Biochemist: How does an antibody grip a site that mixes exposed hydrophobic side chains with lysines and backbone groups seeking hydrogen bonds? That is the problem posed by large ribosomal subunit protein uL24.

The target sequence is: MIDYKMKIRKGDNVLVILGKDRGKSGLVERVVRENGKVVVTSVQTAKKHVKPGKKYPSGGIVEIQMPIPASNVMLICPSCGKSTRVGMDRSKERALRICVKCKKSVQTEVIK

The starting antibody Fv is: VH: QVQLQESGPGLVKPSETLSLTCTVSGFSINQGMWHWVRQAPGKGLEWLGVIVGPSNTKYNTPFTSRLTISVDTSKNQFSLKLSSVTAADTAVYYCARLDDAVFEHWGQGTLVTVSS VL: EIVLTQSPDFQSVTPKEKVTITCRASQSIGSDLHWYQQKPDQSPKLLIKHASTLVSGIPSRFSGSGSGTDFTLTINSLEAEDAATYYCQQNNGYRSTFGQGTKLEIK

Structure prediction before any mutation:
């Protein structure tokens, strides 16, 4: 099932608007499309006991950033700086994500 | 009432690091975009960079290798470090908040002189 | 990078006259061009936002116009207190740029 509400992408700056981390901001490290969730830097961390393995050779207790619902965050617009929902502008050859408040593209420069 | 106040040494020796702190009151540093702008004597405004949230920075291209902007959320402050300064870095340094695409709130500015 | 170019760099003006300052953007920025006034030893002061919206508390003799790449700040009936340097500014992709400034003096 494709979740067409998932307009938040990896690399977006977001503000947490719901939950225990309300008022925190950070970068989206990962999008979990199947569940409509995002992983945000320094948001919703949990301690997990992991067994020794390749990723954690010694195992033990690690802090893992847990996914949160995408509905709990809003994009911080690169142009106006406001927390915003993301719309789509389909009037161009490619559909573009836009800030619904200022109507400018929320795409930033591509890092090569 | 939103207020920004720059602080730091007014004199820095060449080749050393210029370090300034902006203390923000009346607004959470987690909201908005936090910028540094400078103005050399008799010259125009020069945008240096921005920090958004705890660690997302963008720097003006000439300063990419020398400039670091950081946030201390617990103190509601953000800071500027400019390494390897020369006399060309003598300027008034402003901190400012961008909201609604504009800078409505500025610090009073602090002059930093780079001199032996 | 979006470059803003102001004209003129300097203007000496008689009180009560109309003053026009222009700002040209290197690419279209819609209406997202903003104007500031700076007096000596002071922080910049926002005058006009989004090309034409007068900020609360700014005298009505100030106005702004334009869209796309060409923008104008107008001072109708210049007063002595309007002697200052004026800057245009835009923000895109987290990055801001300023015009080089226009200094107004009173004759």
């Amino acid at each position: 099932m494709i979740d067409y509400k998932m307009k938040i992408r990896k690399g977006d700056n977001v503000l947490v608007i719901l939950g225990k981390d309300r008022g925190k901001s950070g970068l989206v490290e990962r999008v979990v499309r199947e569940n409509g969730k995002v992983v945000v830097t320094s948001v919703q961390t949990a301690k997990k006991h992991v067994k020794p393995g390749k990723k954690y050779p010694s195992g033990g207790i690690v802090e893992i950033q847990m996914p949160i619902p995408a509905s709990n965050v809003m994009l911080i617009c690169p142009s106006c700086g406001k927390s915003t929902r993301v719309g789509m502008d389909r009037s161009k050859e490619r559909a573009l994500r836009i800030c619904v408040k200022c109507k400018k593209s929320v795409q930033t420069e591509v890092i090569k | 009432q939103v207020q920004l106040q720059e602080s730091g040494p007014g004199l820095v020796k060449p080749s050393e690091t210029l370090s300034l702190t902006c203390t923000v009151s009346g607004f959470s540093i987690n909201q908005g975009m936090w910028h540094w702008v400078r103005q050399a004597p008799g010259k125009g405004l020069e945008w240096l960079g921005v920090i958004v949230g705890p660690s997302n920075t963008k720097y003006n291209t000439p300063f990419t290798s020398r400039l670091t902007i950081s946030v201390d959320t617990s103190k509601n402050q953000f800071s500027l470090k400019l390494s390897s300064v020369t006399a060309a870095d003598t300027a008034v340094y402003y901190c400012a908040r961008l909201d609604d695409a504009v800078f409505e709130h500025w610090g009073q500015g602090t002059l930093v002189t780079v001199s032996s | 990078e979006i470059v803003l170019t102001q004209s003129p760099d300097f203007q000496s003006v008689t009180p009560k006259e109309k003053v026009t300052i222009t700002c040209r953007a290197s690419q279209s920025i819609g209406s997202d061009l903003h104007w500031y006034q700076q007096k000596p030893d002071q922080s910049p002061k926002l005058l006009i936002k989004h090309a034409s919206t007068l900020v609360s508390g700014i005298p009505s003799r100030f106005s702004g116009s334009g869209s796309g790449t060409d923008f104008t700040l107008t001072i109708n009936s210049l007063e002595a207190e309007d002697a200052a340097t004026y800057y245009c500014q835009q923000n895109n992709g987290y990055r801001s740029t300023f015009g080089q400034g226009t200094k107004l003096e009173i004759k």

Structural biologist: Every structure and effect here comes from computed models and their comparison, not from measurement. HC and LC denote the antibody's heavy and light chains, each numbered sequentially. At the start, HC loops meet target strand residues N13, L27 and I76, while both chains surround the target stretch from P78 to K82.

Biochemist: What does M to D at position 33 of HC, in CDR-H1, do?

Structural biologist: Predicted binding is weaker. The methionine rests against target P78 and G81, whereas the aspartate candidate has no reliable placement. A charge is probably costly on this largely nonpolar patch.

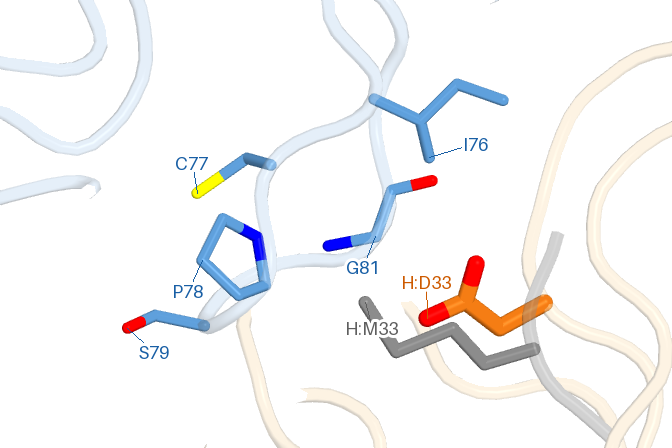
HC M to D at position 33 is shown with the old side chain gray, the new one orange, and target I76, P78 and G81 among the blue residues. Here and below, any dashes link polar atoms that lie close in one sampled model; some don't hold up in repeat predictions, and the text doesn't count them.

Biochemist: And V to P at position 52 and N to Q at position 56 in HC, with R to K at position 95 in LC?

Structural biologist: The predicted effect is negative. In the parent sequence, HC V52 contacts target N13 and I76, HC N56 hydrogen-bonds to N13, and LC R95 pairs with target E109. Proline might distort CDR-H2, but the pose is uncertain and the replacements cannot be separated.

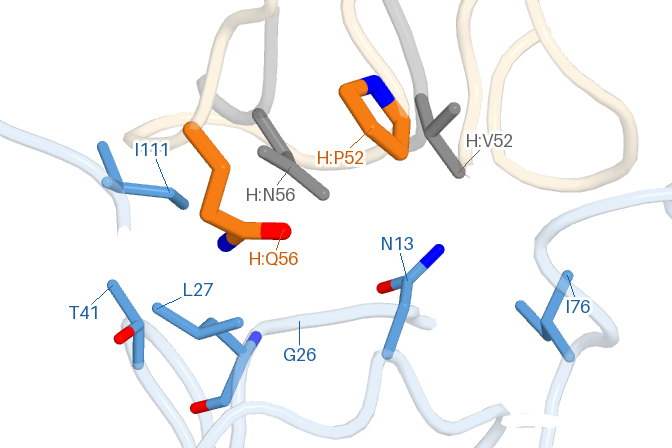
HC V to P at position 52 and N to Q at position 56 appear with target N13, L27 and I76.

Biochemist: What about N to F at position 56 of HC alone?

Structural biologist: Predicted affinity is much higher, and this becomes the parent sequence. Phenylalanine gives up the hydrogen bond to target N13 but still lies against N13 and L27, while HC M33 loses contact with target P78. The ring plausibly covers the leucine's hydrophobic surface better than a small amide does.

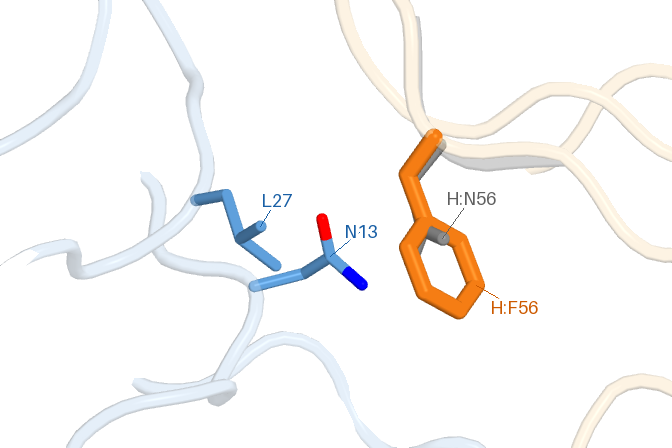
HC N to F at position 56 is drawn beside target N13 and L27.

Biochemist: In CDR-L3, how do LC G to Y at position 93 and Y to I at position 94 fare?

Structural biologist: They are expected to reduce affinity greatly. LC G93 only grazes the target, but LC Y94 hydrogen-bonds to target N13 and the P78 backbone. Isoleucine cannot supply the side-chain bond, although without a dependable pose either replacement could be responsible.

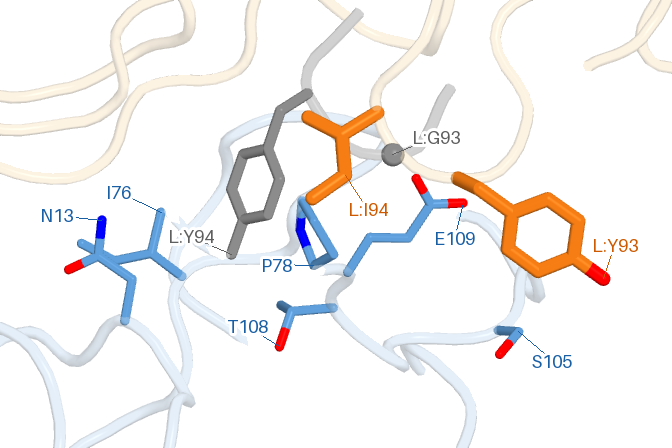
LC G to Y at position 93 and Y to I at position 94 appear with target N13, P78 and T108.

Biochemist: Suppose CDR-H3 takes HC D to V at position 100 and A to F at position 101?

Structural biologist: Predicted binding is far weaker, and the pose is unresolved. Both original residues form main-chain hydrogen bonds with the backbone of target C80. Branched or bulky side chains may prevent that close approach.

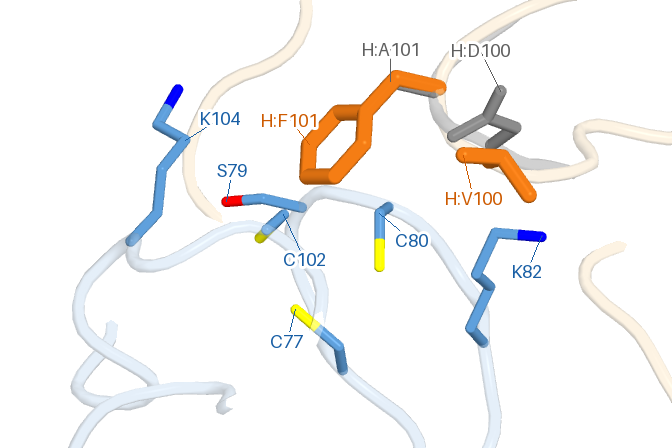
HC D to V at position 100 and A to F at position 101 are overlaid on the parent pose near target C80 and K82.

Biochemist: What follows from HC P to N at position 54 with LC Y to F at position 94?

Structural biologist: The predicted effect is strongly negative, with no trustworthy pose. HC P54 merely brushes target S25 and G26, but may hold its loop in shape. Phenylalanine at LC 94 lacks the hydroxyl for bonding to target N13. Either loss could matter.

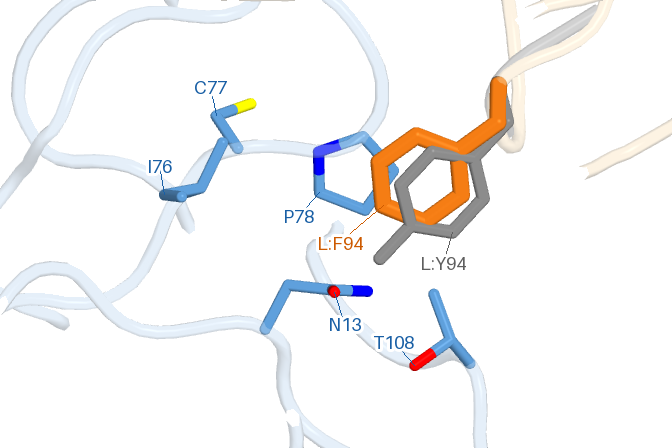
LC Y to F at position 94 is shown with target N13, P78 and T108.

Biochemist: How about HC Q to E at position 31 with LC N to H at position 91?

Structural biologist: Predicted binding is stronger, so both are carried forward. HC E31 lies against target L15, as the glutamine does. LC H91 keeps the hydrogen bond to the target P78 backbone and trades the one to S79 for packing. HC M33 regains target P78, and HC P54 settles against target G26. The fit may be snugger, though neither replacement can take sole credit.

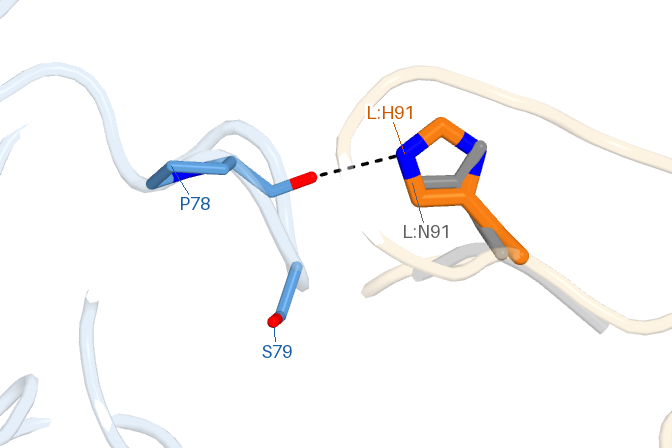
LC N to H at position 91 appears beside target P78 and S79.

Biochemist: Consider HC V to T at position 52, Y to F at position 59 and D to S at position 100.

Structural biologist: Predicted affinity is lower, and the antibody shifts. HC T52 only skims target N13 and I76, HC S100 bonds to the backbone of target S79 instead of C80, and HC 59 has no lasting contact either way. CDR-H1 gains contacts along target C80 to K82 but loses others at L15, G23 and S25, apparently a poor exchange.

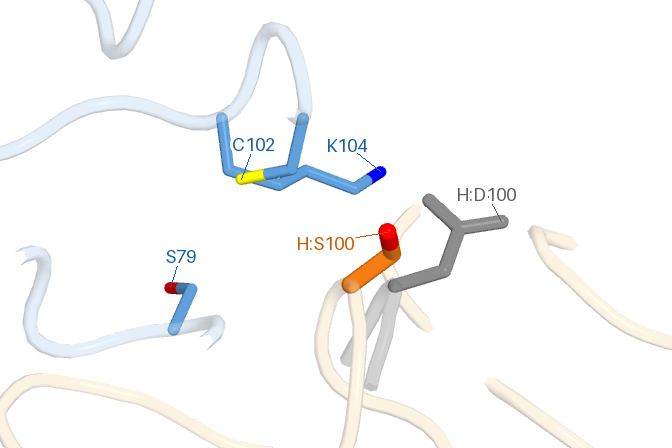
HC D to S at position 100 is shown near target S79, C102 and K104, with the old binder laid onto the new pose.

Biochemist: What of HC G to D at position 53 with LC R to Q at position 95?

Structural biologist: This candidate is expected to reduce affinity sharply, and its placement is unreliable. HC G53 lightly touches target S25, where aspartate may not fit. LC R95 no longer has a steady target contact in the parent sequence, so a lost salt bridge is an unlikely explanation.

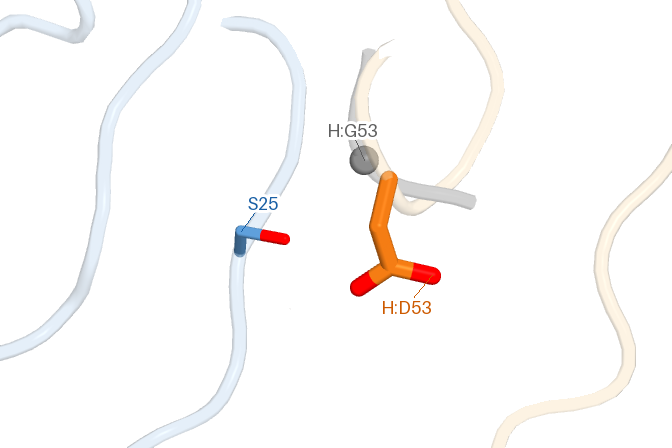
HC G to D at position 53 is overlaid on the parent pose beside target S25.

Biochemist: And HC V to H at position 52 with F to V at position 56?

Structural biologist: Predicted affinity is far lower, with no settled pose. In the parent sequence, HC V52 covers target N13 and I76, and HC F56 reaches N13, L27 and I111. Histidine may crowd the first patch while valine underfills the second.

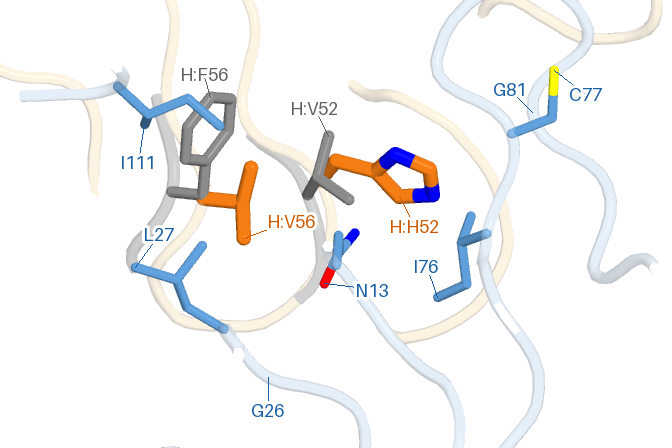
HC V to H at position 52 and F to V at position 56 appear with target N13, L27, I76 and I111.

Biochemist: What happens with HC G to Y at position 53 and D to F at position 99?

Structural biologist: Predicted binding is much weaker. Phenylalanine cannot keep the salt bridge from HC D99 to target K82, and tyrosine adds bulk where glycine sits near target S25. Both are plausible costs, but the new arrangement is uncertain.

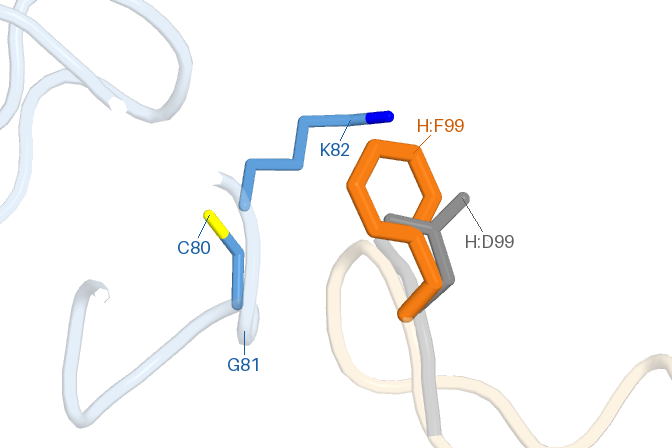
HC D to F at position 99 is overlaid on the parent pose near target C80, G81 and K82.

Biochemist: Take HC F to N at position 56, with LC H to N at position 91 and G to N at position 93.

Structural biologist: Together, their predicted effect is negative. HC N56 recovers its hydrogen bond to target N13 but lets go of L27 and I111. LC N91 bonds to target P78, S79 and K104, while LC N93 scarcely engages. The added hydrogen bonds seem not to repay the lost packing.

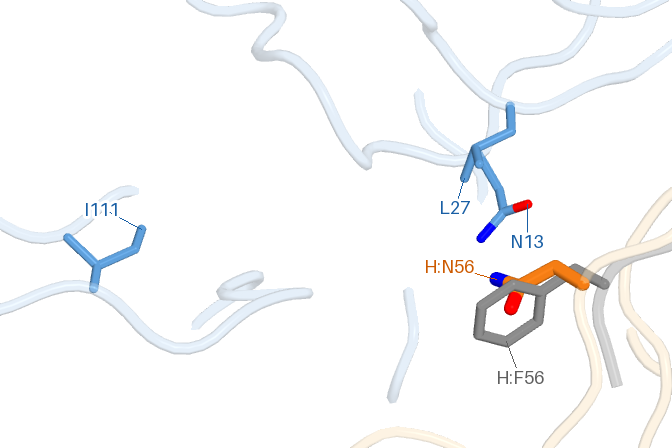
HC F to N at position 56 is drawn with target N13, L27 and I111.

Biochemist: What if HC F to N at position 56 comes with HC E to D at position 104?

Structural biologist: Predicted affinity is much lower. HC N56 bonds to target N13 and touches L27, but not I111. HC 104 has no steady contact before or after, yet the salt bridge between HC D99 and target K82 disappears, perhaps through a change in CDR-H3 shape.

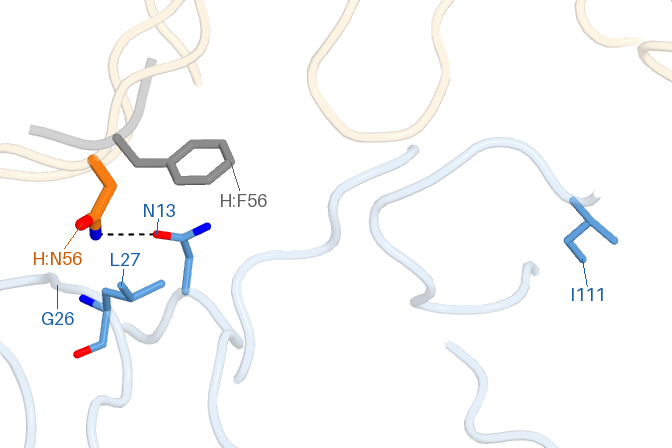
HC F to N at position 56 appears with target N13, G26, L27 and I111.

Biochemist: And HC N to S at position 30 alongside F to N at position 56?

Structural biologist: The predicted effect is again strongly negative. HC S30 keeps the bond to the target G23 backbone and its own main-chain bond to target S25, but loses the side-chain bond to S25. HC N56 engages only target N13. The two losses may compound.

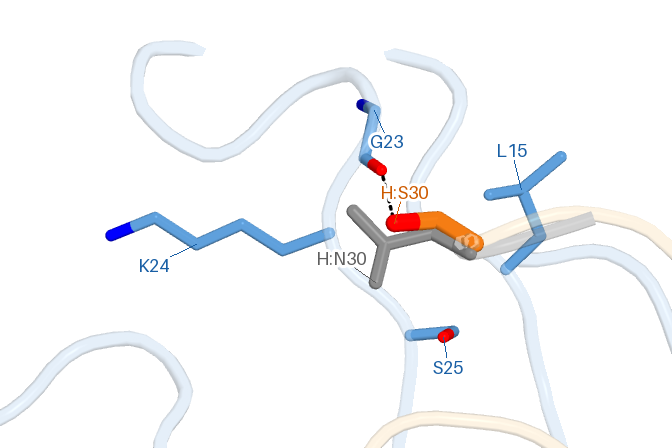
HC N to S at position 30 is shown near target G23, K24 and S25.

Biochemist: How does HC F to T at position 56 do by itself?

Structural biologist: It is expected to reduce affinity. Threonine hydrogen-bonds to target N13 but forfeits the ring's packing, and LC Y94 loses its backbone bond to target P78. HC N30 gains contact with target K24 and S25, apparently too little to compensate. Coverage seems to matter more than polarity at HC 56.

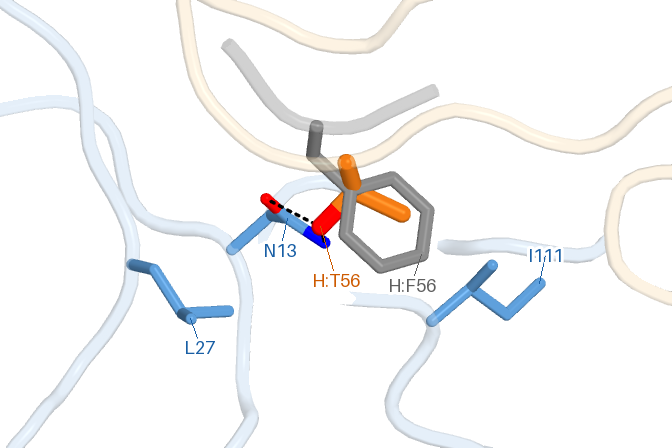
HC F to T at position 56 is drawn beside target N13, L27 and I111.

Biochemist: What about HC Y to Q at position 59 and D to Q at position 99?

Structural biologist: Predicted binding is weaker. HC 59 still makes no lasting contact, and neutral HC Q99 loses the salt bridge to target K82. HC D100 pairs with that lysine instead, which may soften the loss.

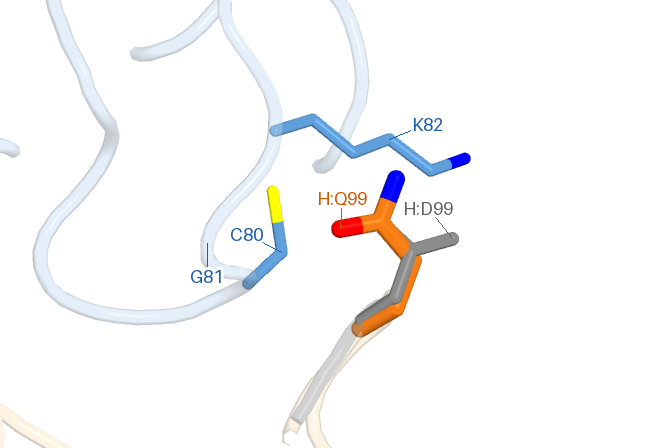
HC D to Q at position 99 appears with target C80, G81 and K82.

Biochemist: And HC N to Q at position 30, with LC N to D at position 92 and G to Y at position 93?

Structural biologist: This candidate is expected to enhance affinity and becomes the parent sequence. HC Q30 exchanges the bond to target G23 for packing against K24 and further bonding to S25. LC 92 goes from faint contact to nothing steady. Where glycine hardly reaches, LC Y93 lies against target P78, Q107 and T108 and hydrogen-bonds to the backbone from Q107 to E109. No replacement is isolated, but tyrosine fits here, suggesting that its earlier partner, LC I94, is the liability in that pair.

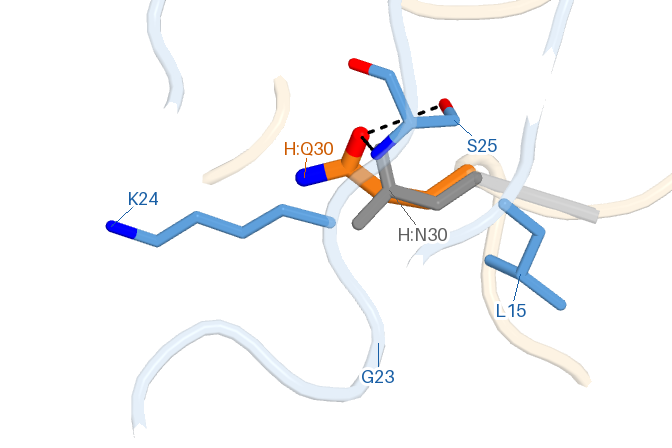
HC N to Q at position 30 is shown with target L15, G23, K24 and S25.

Biochemist: Which sequence comes out best overall?

Structural biologist: That last candidate, with a confidently modelled interface and much stronger predicted binding than the start. It carries HC Q30, E31 and F56, and LC H91, D92 and Y93.

Its sequence is: VH: QVQLQESGPGLVKPSETLSLTCTVSGFSIQEGMWHWVRQAPGKGLEWLGVIVGPSFTKYNTPFTSRLTISVDTSKNQFSLKLSSVTAADTAVYYCARLDDAVFEHWGQGTLVTVSS VL: EIVLTQSPDFQSVTPKEKVTITCRASQSIGSDLHWYQQKPDQSPKLLIKHASTLVSGIPSRFSGSGSGTDFTLTINSLEAEDAATYYCQQHDYYRSTFGQGTKLEIK

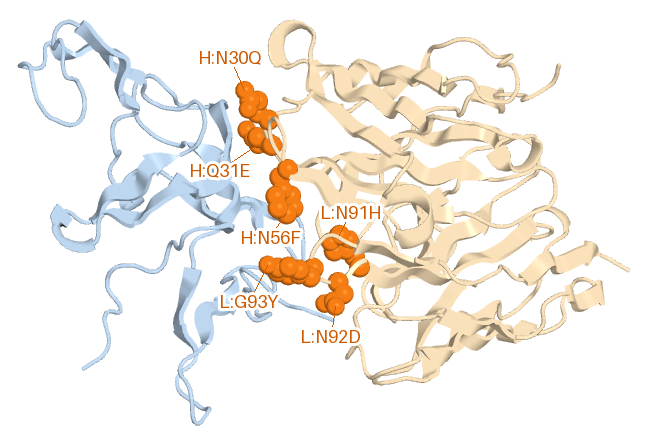
The whole final complex shows the target in pale blue and the binder in pale orange, with side chains that differ from the start as orange spheres.

Biochemist: So what does this target want from a binder?

Structural biologist: The predictions favor an aromatic ring at HC 56, the only gain traced to a single replacement, although its final packing is confined to target N13. They also favor nonpolar HC M33 and V52 against target P78 and I76, and compact residues at HC 100 and 101 for backbone pairing with target C80. An acid at HC 99 suits target K82, and LC D32, never varied, likewise pairs with target K104.

On evidence from combined replacements, they favor glutamine at HC 30 beside target S25, histidine at LC 91 over target P78 and S79, and tyrosines at LC 93 and 94, which both pack and hydrogen-bond. They argue against an acid at HC 33 or a small polar residue at HC 56 and, less certainly, against enlarging HC G53, crowding CDR-H3 or removing the hydroxyl of LC Y94.